# Side-chain swaps in a nanobody against a Strongyloidea glutathione transferase

The surface this nanobody covers on a glutathione transferase from Strongyloidea includes a largely hydrophobic helix, the loop that follows it, and an arginine-bearing loop near the N-terminus. Every structure here, and every gain, loss or tie, is a computational estimate rather than a measurement.

Target sequence: MVHYKLTYLNGRGLAECARQLFALADQQYEDVRISREQLTSIKESLPFGQVPVLEVDGEQLAESQAINRYLARTFGFAGKTAIEEAIINSLADQYAEYRAHLLPYFLALLGFVPGDLDELKKETVPARNKFLGFLTKFLKKNSDSGRLVTRSLLGSFLKEPKSEAFSARKR

Starting nanobody (VHH): QVQLVESGGGLVQPGGRLRLSCAASGFDFSDYAMQWYRQSPGTERELVAAIGILDGRIDYGDSVKGRFTISRDNAKTTVYLEMNSLKPEDTATYYCSAVDLWDSYWGRGTQVTVSS

Numbering runs sequentially along each chain, with no antibody scheme applied. At the start, the binder's CDR2 lies against target residues L109 to L117, its CDR3 spans the target's R12 loop and the helix around F106, and its CDR1 reaches target R36. Each variant is built on the best design so far, the incumbent, and compared with it.

## 1. D103->T

Binder D103, in CDR3, packs against target R12 and G13. It forms a salt bridge with R12 and hydrogen bonds to S156 and the G13 backbone.

With threonine here, the variant scores level with the starting design, which remains the incumbent. T103 keeps the packing but none of those polar interactions, and binder S104 loses its backbone hydrogen bond to target R12. A small polar side chain apparently suffices in this background, even without the charge.

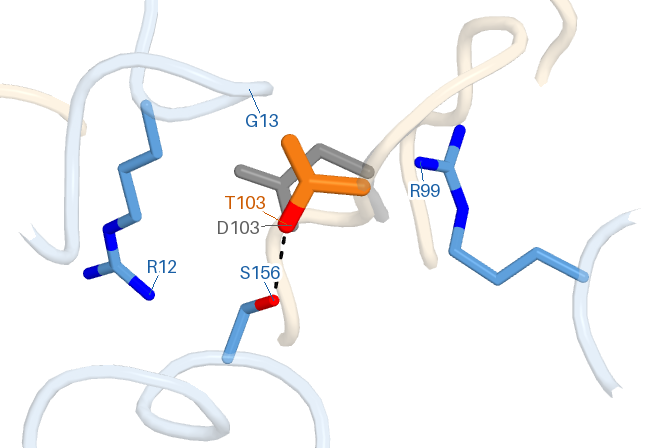
D103->T beside target R12, G13, R99 and S156, with the old side chain gray, the new one orange and the target's residues blue. Only one of the repeated predictions is pictured each time, with dashes for its possible hydrogen bonds; only those that persist from model to model count as bonds in the text.

## 2. A50->P

Binder A50, at the start of CDR2, rests against target L109.

The proline variant scores below the incumbent. It yields no reliable pose, so its contacts cannot be read. Proline lacks a backbone NH and restricts backbone angles, which may disturb the strand supporting CDR2.

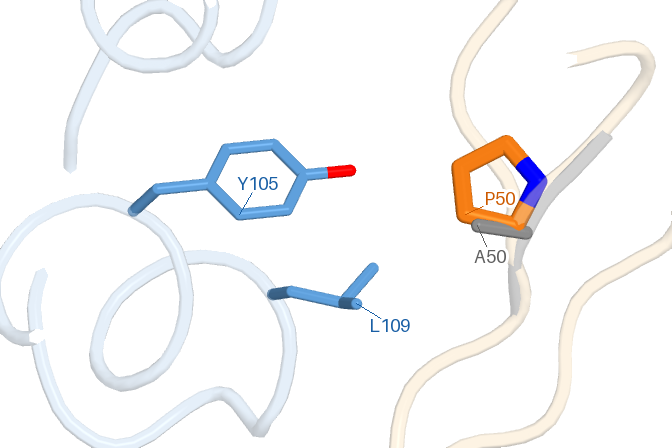
A50->P laid onto the earlier design's pose, with target Y105 and L109.

## 3. I53->W

Binder I53, in CDR2, makes a hydrophobic contact with target L110.

Tryptophan scores far below isoleucine, and the complex cannot be modelled with confidence. A plausible reading is that the site suits a compact, branched side chain and cannot accommodate a broad indole ring.

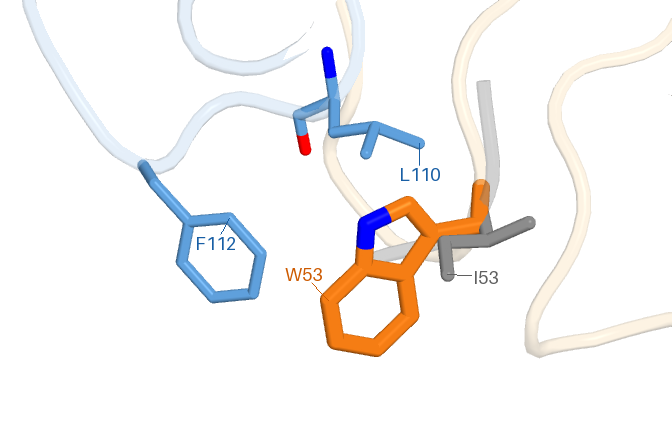
I53->W with target L110 and F112.

## 4. W102->Y

Binder W102, in CDR3, lies on target G13 and L14 and makes a backbone hydrogen bond with target R99.

This variant scores above the starting design and becomes the incumbent. Y102 still covers G13 and L14, although the hydrogen bond is gone. No new contact explains the gain; the smaller, more polar ring may simply fit better against this loop.

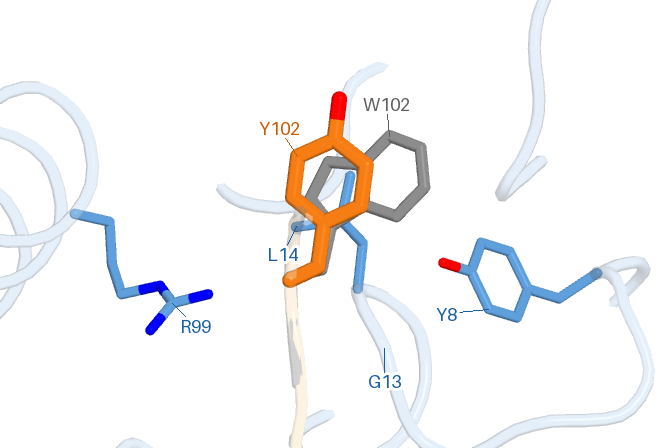
W102->Y with target Y8, G13, L14 and R99.

## 5. S97->N

Binder S97 sits at the base of CDR3 and has no persistent contact with the target.

Asparagine scores above the incumbent, so N97 is carried forward with Y102. It makes no steady contact either, but other residues adjust. Binder L101 picks up target L102 and leaves L107, binder R57 loses its hydrogen bond to the target's A108 backbone, and binder D59 no longer lies close to the like-charged target D118. The benefit is probably indirect, through the way CDR3 is supported and the binder seated.

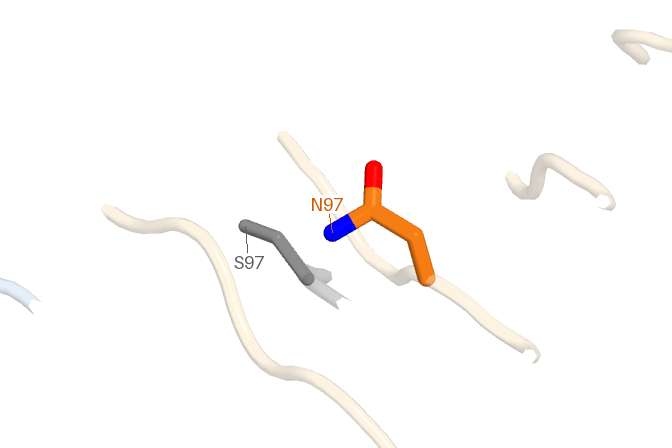
S97->N, with no target residue close enough to be drawn.

## 6. Y102->W

In the incumbent, binder Y102 touches target G13, L14 and R99. This swap restores the original tryptophan, now alongside N97.

The result scores below the incumbent, and tyrosine stays. W102 touches the same residues and adds a backbone hydrogen bond with target S156, while binder R57 regains its bond to target A108. Tyrosine is thus preferred with either residue at 97, and extra hydrogen bonds do not guarantee a better design.

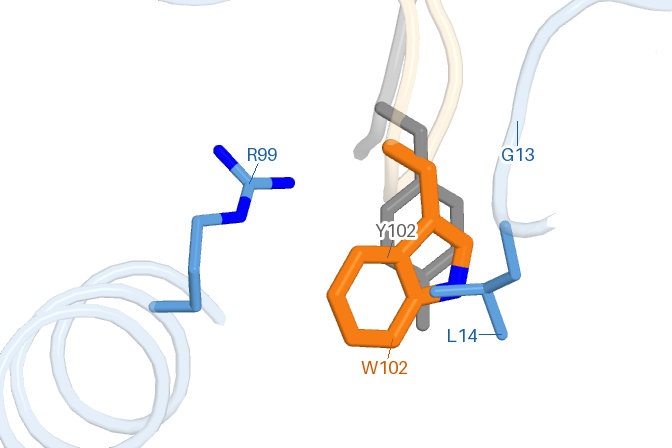
Y102->W with target G13, L14 and R99.

## 7. L54->W

Binder L54, in CDR2, packs against target G111 and F112, and its backbone hydrogen-bonds to that of target L110.

The swap scores below the incumbent. W54 retains only G111, although binder A33 gains a contact with target L110. The larger ring probably keeps CDR2 from settling closely enough for the backbones to pair.

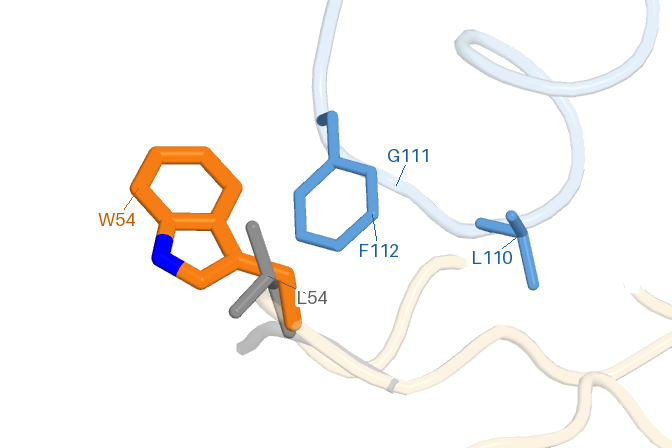
L54->W with target L110, G111 and F112.

## 8. S104->T

Binder S104, in CDR3, only grazes target E160 and P161.

Adding a methyl group gives a variant that scores below the incumbent. T104 is still peripheral, brushing target R12 and E160. Elsewhere, binder L101 loses target L102, while binder A33, R57 and V99 gain contacts with target L110, A108 and L109, respectively. These distant changes suggest an effect on the loop's shape.

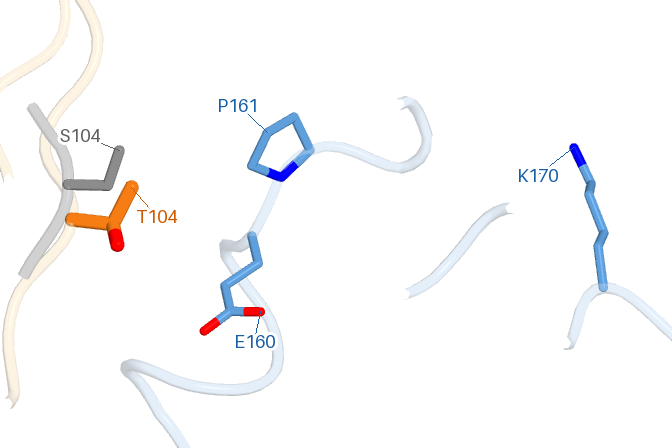
S104->T with target E160, P161 and K170.

## 9. D59->E

Binder D59, at the end of CDR2, sits against target L117.

Though chemically conservative, the swap scores far below the incumbent. E59 still touches L117, but its carboxylate now lies near target D118. Binder R57 also loses target G111, and binder L101 trades target L102 for L110. Repulsion from the longer acid likely contributes, though it may not explain the whole drop.

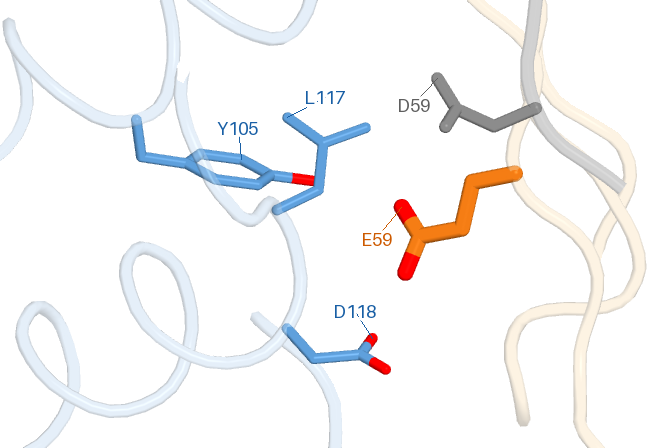
D59->E with target Y105, L117 and D118.

## 10. L101->Y

Binder L101, in CDR3, packs against L102, L103 and F106 on the target helix and makes a backbone hydrogen bond with target R99.

Tyrosine scores about the same, so the incumbent keeps leucine. Y101 preserves those contacts and adds packing on R99 and a hydrogen bond to its backbone. This patch seems to accept either an aliphatic or an aromatic group, with no evident reward for the additions.

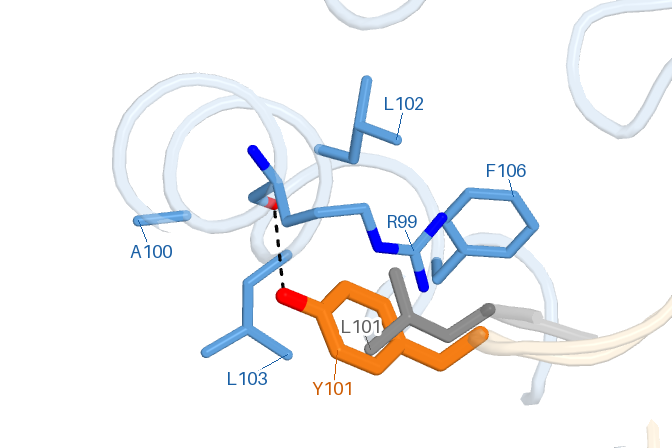
L101->Y with target R99, A100, L102, L103 and F106.

## 11. S104->A

This swap removes the hydroxyl from binder S104, which lightly touches target E160 and P161.

The alanine variant scores below the incumbent. A104 skims target E160 and S163, and the changes elsewhere match those seen with threonine, including binder L101's loss of target L102. Since both a larger and a smaller residue fall short, crowding alone is an unlikely explanation. Serine's unbranched, polar side chain may help set the CDR3 conformation.

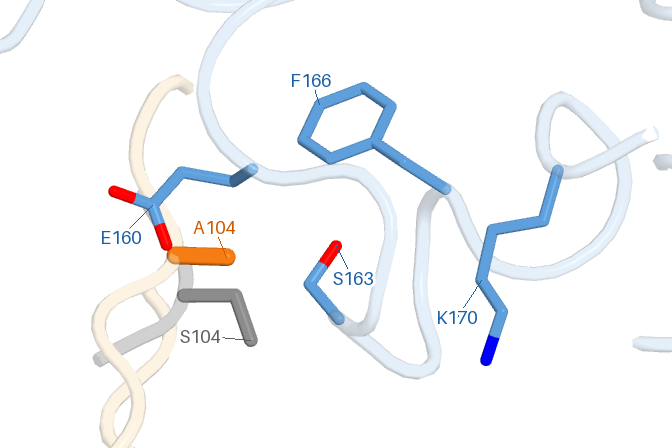
S104->A with target E160, S163, F166 and K170.

## 12. I53->M

Binder I53 now packs against target L110 and F112 and shares a backbone-to-backbone hydrogen bond with L110.

Methionine scores far below the incumbent. M53 touches both residues, but the hydrogen bond disappears and the pose shifts. Binder R57 leaves target G111, binder L101 moves from target L102 to L110, and binder D59 approaches target D118. Taken with the tryptophan result, this suggests that the site needs isoleucine's shape as well as its hydrophobicity.

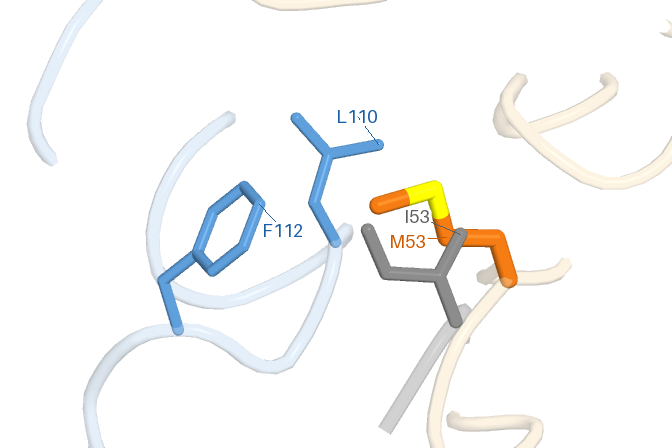
I53->M with target L110 and F112.

## 13. Y32->N

Binder Y32, in CDR1, makes only glancing contact with target G11, R12 and L110.

This variant scores far below the incumbent. N32 just reaches L110, binder L54 loses its backbone bond to that residue, and binder L101 loses target L102. Binder A33, V99 and L101 gain contacts around target L109 and L110 without making up the difference. The tyrosine ring may brace the neighboring binder loops, which would explain why so light a contact matters.

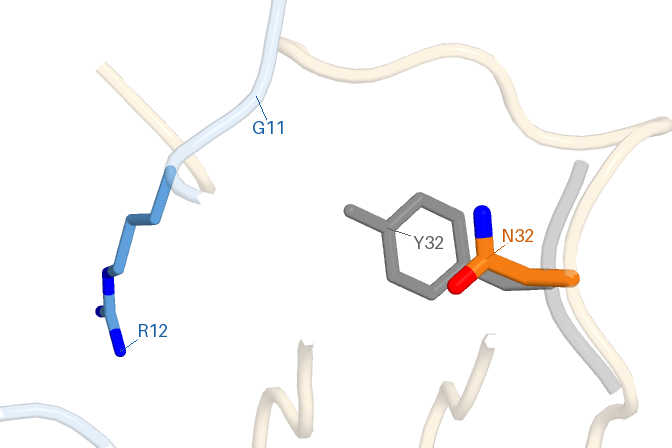
Y32->N with target G11 and R12.

## 14. D103->V

In the incumbent, binder D103 packs against target R12 and hydrogen-bonds to the target's G13 backbone.

Valine scores far below aspartate. The pose shifts, leaving V103 against target Y8, L9, G11 and R12. In CDR1, binder D28 loses its backbone bond to target N10, and binder D31 its salt bridge with target R36. Threonine has nearly the same shape and was tolerated, so polarity probably matters here, although that comparison used the starting background.

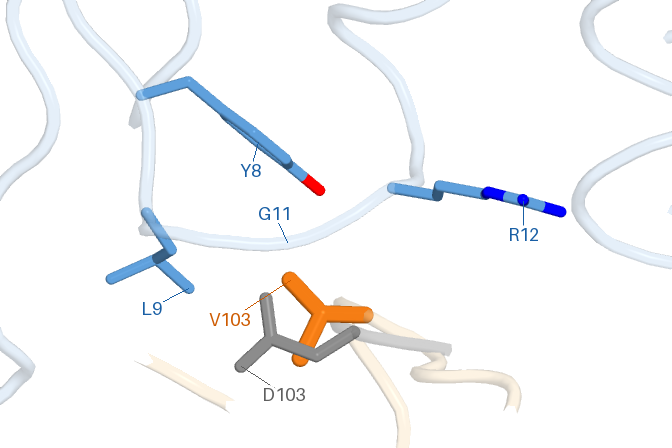
D103->V with the old binder laid onto the new pose, showing target Y8, L9, G11 and R12.

## 15. D103->Y

Here an aromatic ring replaces binder D103, with its contacts to target R12 and the G13 backbone.

The variant scores far below the incumbent and gives no dependable pose. Tyrosine has a hydroxyl, but on a much bulkier side chain. Together, the swaps at this position suggest that it needs to be both small and polar.

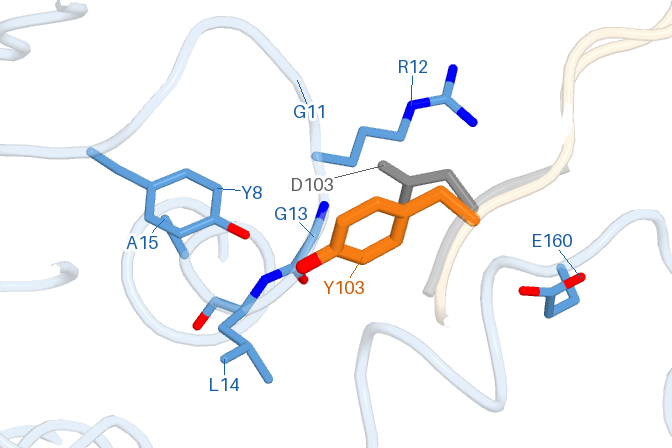
D103->Y laid onto the earlier design's pose, with target Y8, G11, R12, G13, L14, A15 and E160.

## 16. Y105->G

Binder Y105, in CDR3, lies against target R12 and hydrogen-bonds to its backbone.

Glycine scores far below the incumbent. Both interactions vanish, leaving a faint contact with target E160, and binder L101 again loses target L102. The swap removes a ring well suited to lying along arginine and probably loosens the loop as well.

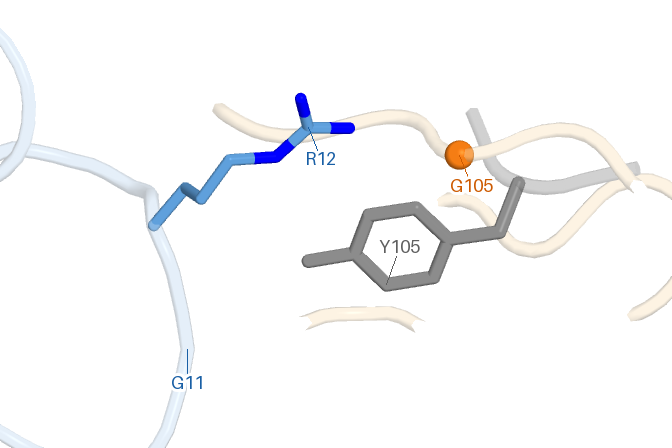
Y105->G with target G11 and R12.

## The best design and what the target wants

The best design carries W102->Y + S97->N. It scores far above the start, and its predicted interface is moderately confident.

Final sequence: QVQLVESGGGLVQPGGRLRLSCAASGFDFSDYAMQWYRQSPGTERELVAAIGILDGRIDYGDSVKGRFTISRDNAKTTVYLEMNSLKPEDTATYYCNAVDLYDSYWGRGTQVTVSS

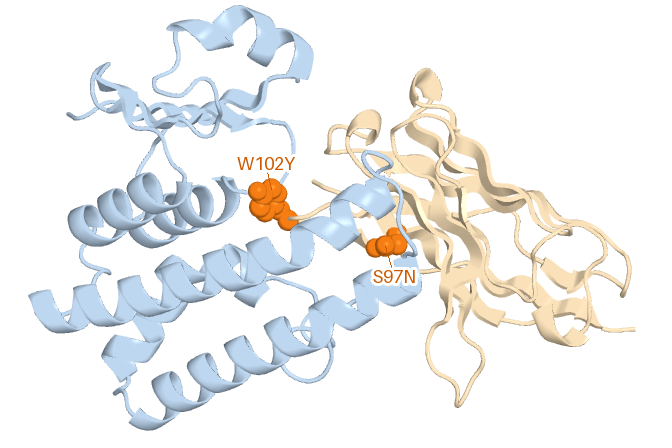
The whole final complex, with the target pale blue, the binder pale orange and the side chains that differ from the start as orange spheres.

Against the target's R12 loop, the predictions favor tyrosine over tryptophan at binder 102, a small polar residue at 103, and tyrosine at 105. On the helical patch of target L102, L103 and F106, binder 101 can be leucine or tyrosine. Around target L110 to F112, they favor binder I53 and L54, whose backbones hydrogen-bond to the target's. Binder D31 pairs with target R36 in the model, though it was never swapped.

The predictions also favor binder Y32, N97 and S104, which make little or no direct contact and probably help position the loops. They disfavor proline at binder 50, tryptophan at 53 or 54, methionine at 53, valine or tyrosine at 103, and a longer acid at 59 that reaches toward target D118.